# Side-chain changes in a nanobody designed against a GIY-YIG nuclease

The target was a GIY-YIG nuclease family protein from Sphingomonadales.

Target sequence: MEKGGWVYIMANRYRGGMYVGVSADLIRRVHRHRTGEGSAHVAERDKTMLVYAERHEEIEQAIVREKRIKRWRREWKFALIEEENPDWRDLWEVWFSKE

Starting nanobody, numbered sequentially like the target: EVQLVESGGGVVQPGGSLRLSCAASGFTISDYAMYWYRQAAGIERELIASITRRGVINYVDSVKGRFTISRDNSENTMYLQMNSLRAEDTGLYYCAAADLWGESTDPYWGQGTLVTVSS

Folding the sequences together gives this model.
Amino acid sequence: MEKGGWVYIMANRYRGGMYVGVSADLIRRVHRHRTGEGSAHVAERDKTMLVYAERHEEIEQAIVREKRIKRWRREWKFALIEEENPDWRDLWEVWFSKE
Amino acid sequence: EVQLVESGGGVVQPGGSLRLSCAASGFTISDYAMYWYRQAAGIERELIASITRRGVINYVDSVKGRFTISRDNSENTMYLQMNSLRAEDTGLYYCAAADLWGESTDPYWGQGTLVTVSS
């Protein structure tokens, strides 16, 4: 079991609508977003691509970070995503297509 | 201690060119996402161009092909080359630096430099 937490961003398209979240179990949380399980708010349901993730050693650090990012201007979130993922590839697909 | 200082604004005719500078002190610009914003009277600041730490550049559609953002890490200065200027480009131009990967909570802003495009 990981002690830390993840801050992540879901999106519905390139530079589209975004949802910023935090979870101790990134894989399970992203799976729920993609499948609609666990009933997210309407604004979250159509955001099925994982475009950004960062790990923190303590969940409390991730929570603080997530709250900061939620308040950011859209263009700052774009820059955060695009440093390592300029094409907004779905990182979920990348993980499962490693081979 | 931290400062961003814009310069290079002025009065220019439509179709003219200006080069703006954003000199930073108290921090290293290559560690930050850097932005140019402009503000016309009575309007909120609007993003016009950005450059990330790795050099990924983006422009809003209204300035694509006319404006070029760049930076010189050795001079700790960001630039905006503005060509084919139009009346609607008139406004205060601000640079901003955001520490998106660190512990900082707020961006740094410059004071602005005025660009007036008039015939």

All structures and binding outcomes here were predicted computationally, and none was measured.

## V56T and G102I

The modelled interface deteriorated when V56T and G102I were made in the starting nanobody, which served as the template until a variant surpassed it. Binder V56 in CDR2 had no persistent target contact, whereas the backbone of G102 in CDR3 hydrogen-bonded to target R68. Branched isoleucine may have restricted that backbone, but the variant could not be placed reliably on the target.

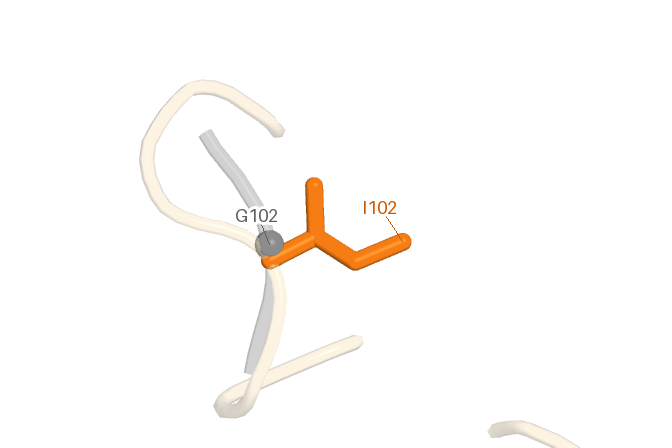
G102I, with no target residue near enough to draw; close-ups show old side chains in gray, new ones in orange and target residues in blue. Dashes in these pictures mark polar contacts in a single prediction; the discussion ignores those that don't recur across predictions.

## L100I, W101K and E103L

The CDR3 changes L100I, W101K and E103L were disfavored by the calculation. In the template, L100 lay against target W72, W76 and A79, with its backbone hydrogen-bonded to target R65. Binder W101 covered target L80 and E83, while binder E103 only grazed target R68. No dependable binding mode emerged, possibly because reshaping the leucine and replacing the indole with a charge spoiled nonpolar packing.

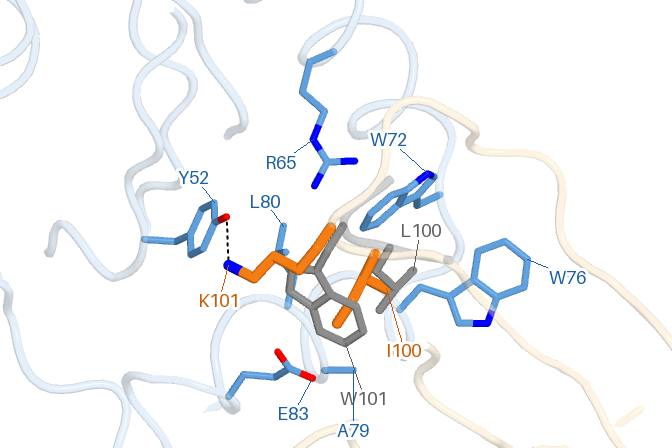
L100I and W101K among target residues including R65, W72, W76, A79, L80 and E83.

## N58E

N58E left predicted binding about level, and the template was kept. The CDR2 asparagine had hydrogen-bonded to target R15 and E82. Glutamate formed a salt bridge with R15 but brought its negative charge close to E82, so attraction and repulsion may have cancelled. Binder W101 also gained a hydrogen bond to target E83.

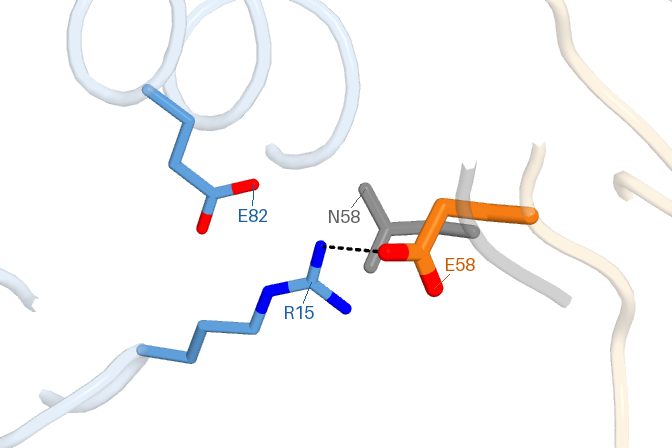
N58E with target R15 and E82.

## Y35R

Y35R, in CDR1, was predicted to destabilize the complex. The tyrosine had rested on target E75 and W76 and hydrogen-bonded to the E75 backbone. Although arginine could in principle pair with the glutamate, the variant's placement was uncertain, suggesting that the ring's fit mattered more than an opposite charge.

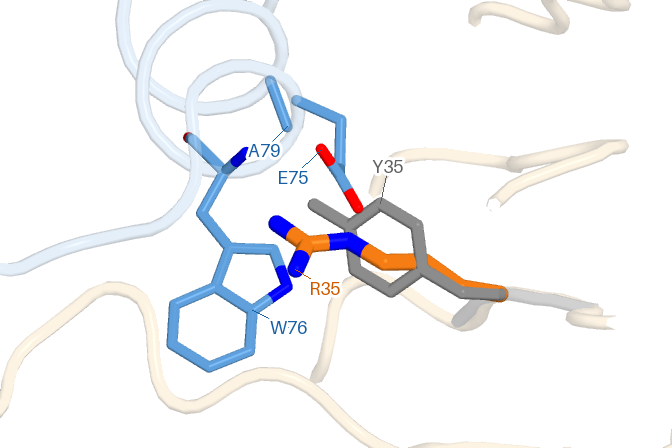
Y35R laid onto the template's pose, with target E75, W76 and A79.

## E103G and S104P

With E103G and S104P in CDR3, the modelled interface deteriorated. Binder E103 had made only marginal contact with target R68, but the backbone of binder S104 hydrogen-bonded to it. Glycine loosens a backbone and proline constrains it, so the pair may have reshaped the loop, although no reliable structure was available to confirm this.

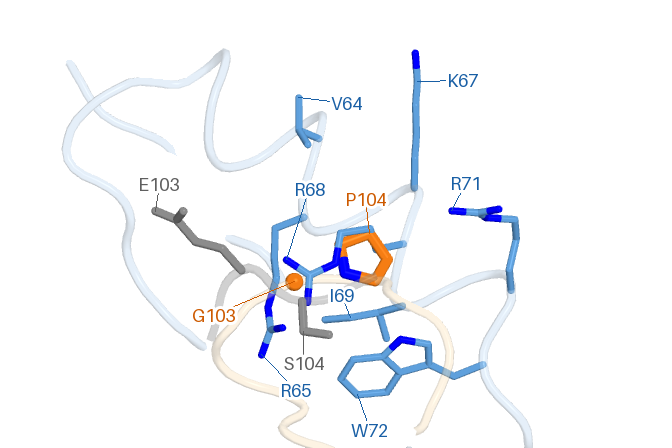
E103G and S104P laid onto the template's pose, near target residues including R65, R68 and W72.

## Y35V, R53E and G102D

The calculation disfavored the combination of Y35V, R53E and G102D. It removed the ring that lay on target E75 and W76, reversed the charge that paired with target E83, and replaced the glycine whose backbone bound target R68. The new contacts could not be established, and any of the changes could have been responsible.

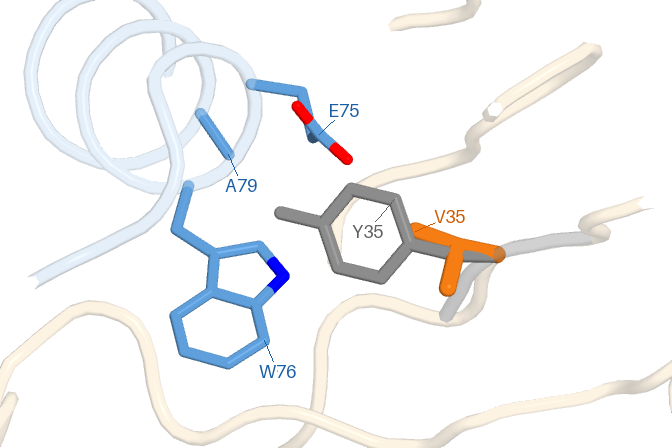
Y35V superimposed on the template's pose, with target E75, W76 and A79.

## R53H

On its own, R53H was predicted to destabilize the complex. The CDR2 arginine had formed a salt bridge with E83 on a target helix. Histidine is shorter and mostly uncharged at neutral pH, so it probably could not sustain that pairing; the variant had no well-defined binding mode.

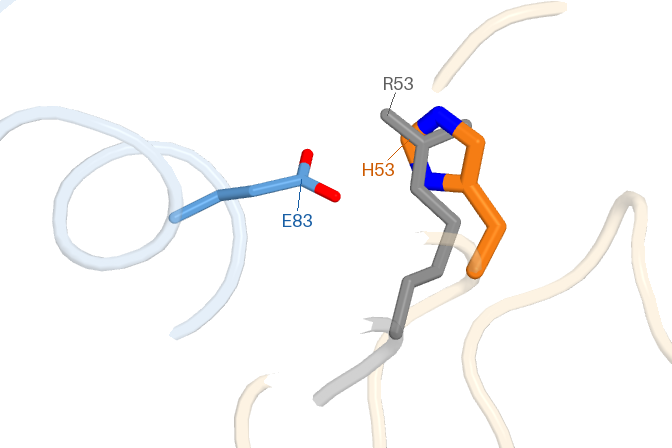
R53H with target E83.

## T52V

T52V made no appreciable difference to the calculation and was not carried forward. The CDR2 threonine had packed against target A79, which the similarly sized valine only brushed, while binder W101 gained a hydrogen bond to target E83. Exchanging a hydroxyl for a methyl, with no added reach, apparently offered little.

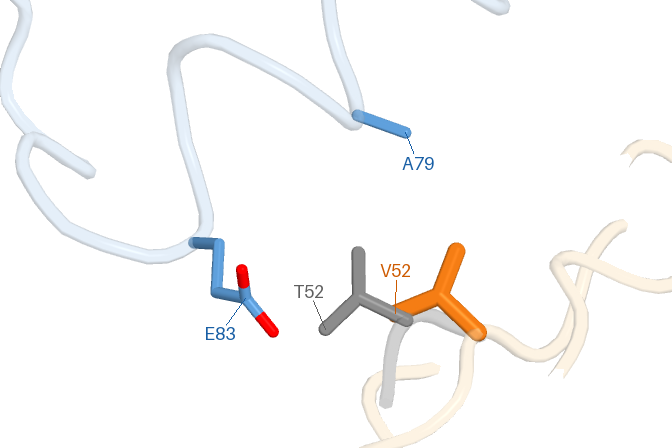
T52V with target A79 and E83.

## T52S, W101R and S104P

Together, T52S, W101R and S104P caused the modelled interface to deteriorate. In the template, these positions had respectively touched target A79, covered target L80 and E83, and made a backbone hydrogen bond to target R68. The variant's contacts were unresolved. Loss of the tryptophan and introduction of the proline were both plausible causes, but neither was tested alone.

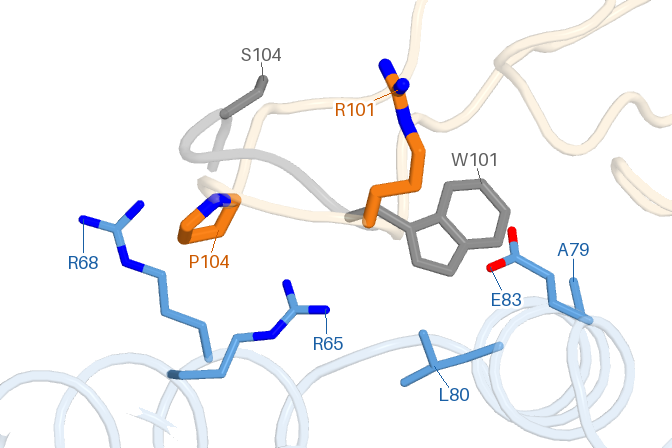
W101R and S104P with target R65, R68, A79, L80 and E83.

## R53E and E103Q

The variant carrying R53E and E103Q was disfavored by the calculation and gave no trustworthy complex. Because binder E103 had scarcely reached target R68, its conversion to an amide seemed the milder change. The likelier cause was R53E, which would replace the salt bridge to target E83 with repulsion between carboxylates.

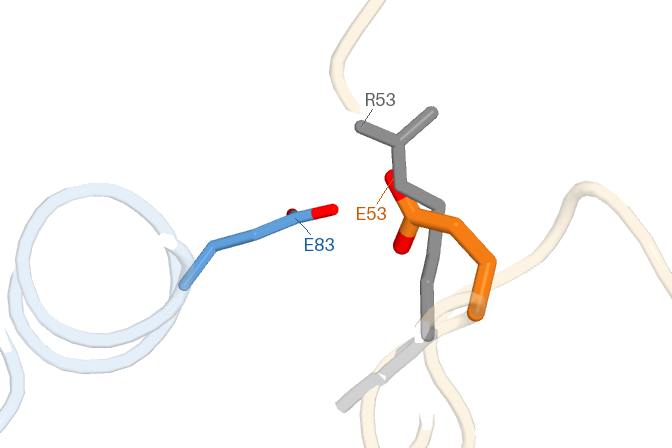
R53E with target E83.

## V56T

V56T alone was neutral in the calculation, so the template stood. Neither valine nor threonine made lasting contact with the target from this CDR2 position. By inference, the earlier deterioration with V56T and G102I arose mainly from replacing the glycine.

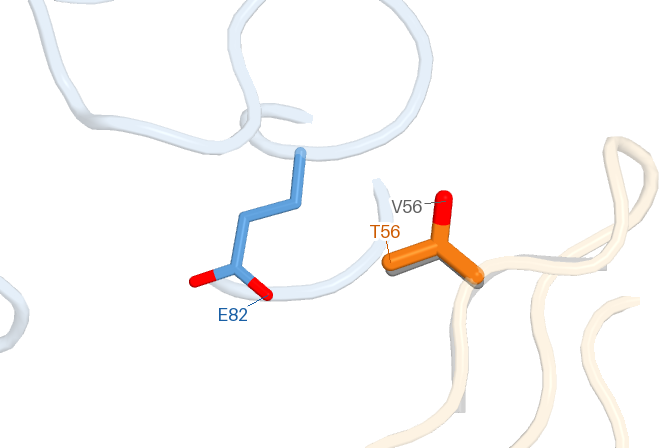
V56T with target E82.

## R53K

The modelled interface deteriorated with R53K. Lysine preserved the positive charge that had paired with target E83, yet the variant could not be positioned with confidence. Alongside the histidine and glutamate results, this suggested that the site depended on arginine's reach and its branched, hydrogen-bonding guanidinium group as well as its charge.

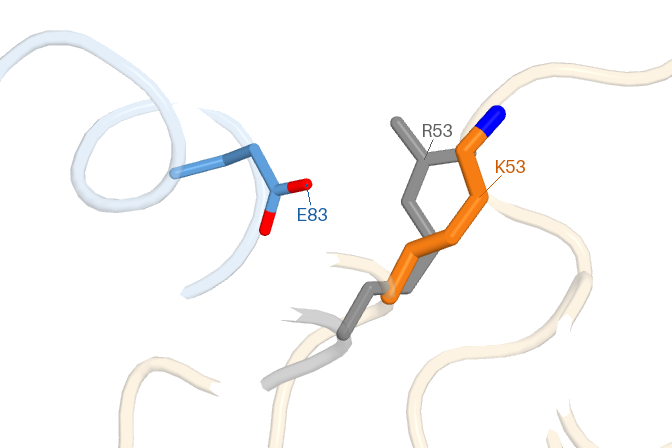
R53K with target E83.

## N58R, S104Y and P107E

N58R, S104Y and P107E were jointly predicted to stabilize the complex, and this variant became the template. In CDR2, R58 exchanged the asparagine's hydrogen bonds for a salt bridge with target E82 and a hydrogen bond to the backbone of target P86, despite lying against the like-charged target R15. In CDR3, E107 kept the proline's packing on target W76 and added a salt bridge with target R73, whereas binder Y104 lost the backbone hydrogen bond to target R68.

Elsewhere, the binder R53 backbone bonded to target E83, and binder V56 and T105 met target E82 and W72, respectively. Binder Y37 lost its packing against target R73. The new charge pairs plausibly drove the gain, although no change was isolated.

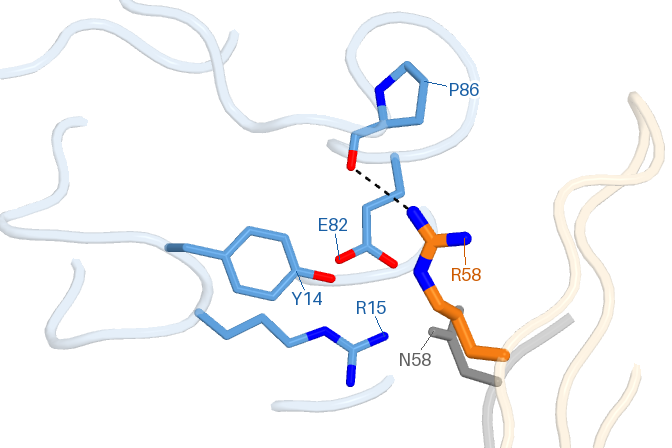
N58R with target Y14, R15, E82 and P86.

## A33V

The modelled interface improved with A33V, which was retained in the template. The CDR1 alanine had hardly reached target A79, whereas valine packed against it, and binder V56 gained contact with target P86. The added methyl groups probably filled a gap over the small alanine on the target helix.

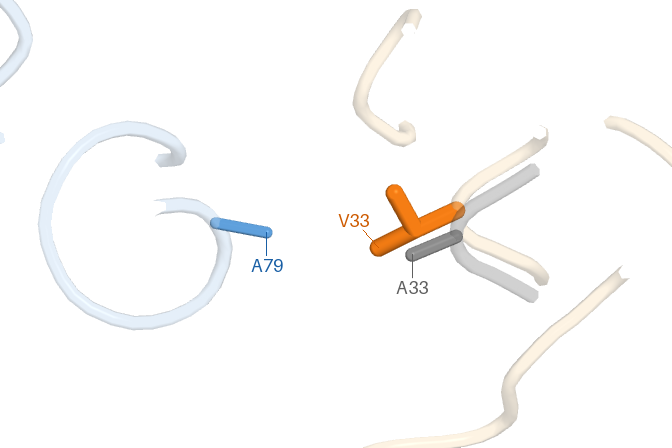
A33V with target A79.

## T52L and T105V

The calculation favored T52L with T105V, and both entered the template. Binder T52, which touched target A79 and by now hydrogen-bonded to target E83, gave way to a leucine that spanned target A79, E82 and E83. Binder V105 gave up the threonine's hydrogen bond to target W72 but stayed against target W72 and W76.

Target R68 gained a salt bridge from binder E103 and a hydrogen bond from binder Y104, while binder V56 lost contact with target E82. Leucine's greater reach may have supplied what valine had lacked at position 52, but its contribution could not be separated from that of T105V.

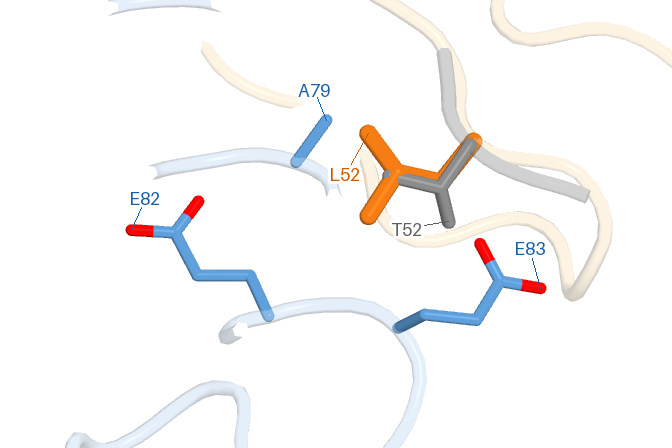
T52L with target A79, E82 and E83.

## E103D and E107N

Predicted binding was essentially unchanged by E103D and E107N, and neither was adopted. Binder D103 kept the backbone hydrogen bond to target R68, and binder N107 still lay against target W76, but the salt bridges to target R68 and R73 both disappeared. These charge pairs therefore seemed to contribute little in this template.

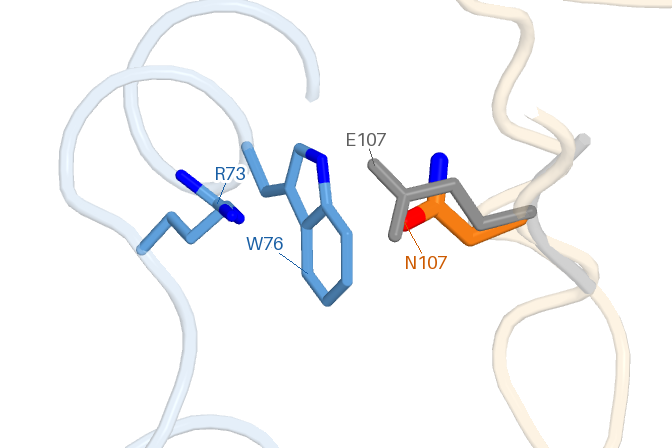
E107N with target R73 and W76.

## E103D

Made singly, E103D was neither favored nor disfavored by the calculation, and the template kept its glutamate. The shorter aspartate again lost the salt bridge to target R68 while preserving the backbone hydrogen bond, supporting the inference that the side-chain pairing was dispensable.

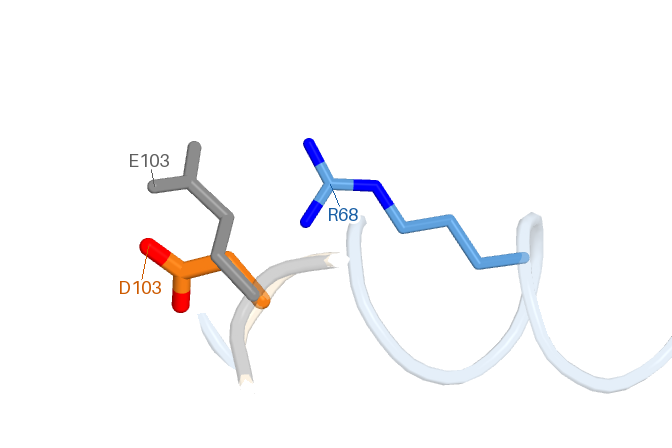
E103D with target R68.

## R58M

R58M was predicted to destabilize the complex and was set aside. In the template, R58 hydrogen-bonded to target Y14 and the backbone of target P86 and formed a salt bridge with target E82. Methionine merely rested against target R15, and binder L100 lost contact with target A79. The arginine's polar network appeared to outweigh any repulsion from target R15.

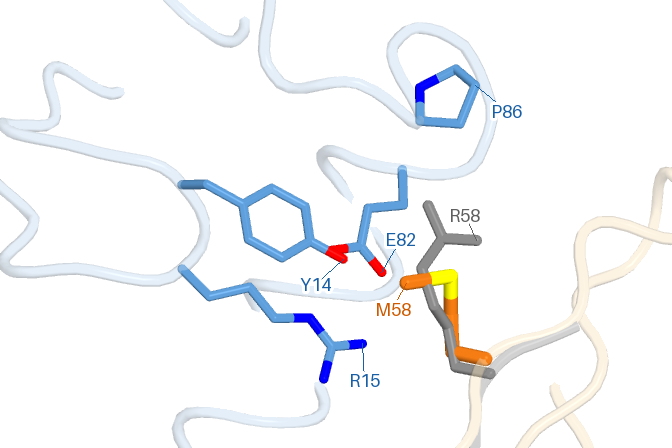
R58M with target Y14, R15, E82 and P86.

## V105I and E107P

With V105I and E107P, the modelled interface deteriorated sharply, and the template was retained. Binder I105 touched target W72 but no longer W76, while the restored P107 kept contact with target W76 and lost the salt bridge to target R73. Farther away, binder Y35 lost packing on target E75 as binder Y37 gained it, and binder V56 and R58 parted from target P86 and Y14, respectively.

Since E107N had lost the same salt bridge with little effect, that loss was unlikely to be the whole explanation. A bulkier residue near a rigid proline may have shifted CDR3 and, with it, the nanobody's seating.

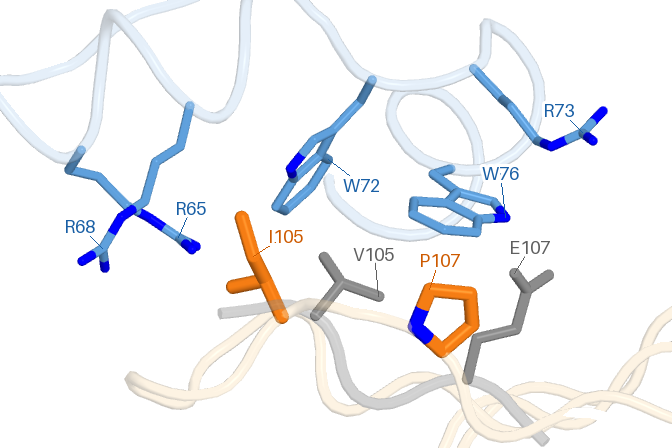
V105I and E107P with target R65, R68, W72, R73 and W76.

## The design combining A33V, T52L, N58R, S104Y, T105V and P107E

The best design was the template reached with T52L and T105V. Its predicted binding was far better than that of the starting nanobody, and its interface was modelled with moderate confidence.

Final sequence: EVQLVESGGGVVQPGGSLRLSCAASGFTISDYVMYWYRQAAGIERELIASILRRGVIRYVDSVKGRFTISRDNSENTMYLQMNSLRAEDTGLYYCAAADLWGEYVDEYWGQGTLVTVSS

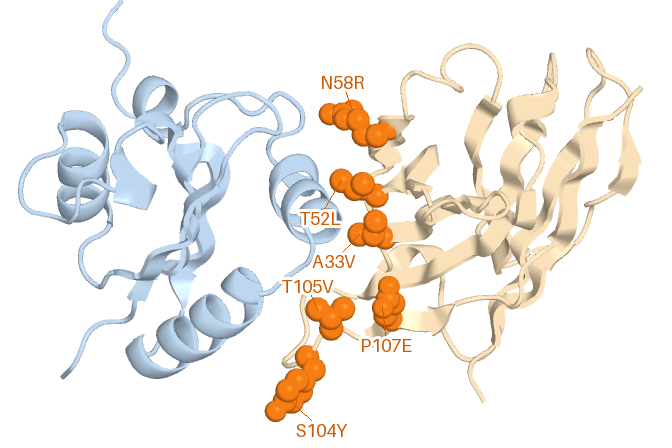
The whole final complex, with the target in pale blue, the binder in pale orange and side chains that differ from the start as orange spheres.

## What the predictions favored against this target

The predictions favored CDR2 arginines facing the target's acidic stretch, with binder R58, R53 and R54 paired with target E82, E83 and E84, respectively. Even lysine did not substitute at position 53, and methionine was poorer at 58; R54 was never varied.

Well-fitted nonpolar side chains were favored around target A79: valine at binder position 33 and, with less direct support, leucine at 52. Binder Y35, L100 and V105 covered the target's W72 and W76 patch, and binder W101 lay over target L80. Framework residues Y37 and L47, both untested, met target E75. There was more latitude at binder positions 56, 103 and 107, which tolerated threonine, aspartate and asparagine, respectively.

The calculations argued against replacing binder R53, removing the polar contacts of R58, or exchanging the Y35 ring for arginine. On the weaker evidence of combined changes, they also argued against a positive charge in place of W101, isoleucine in place of G102, proline at 104, and isoleucine at 105 together with proline at 107.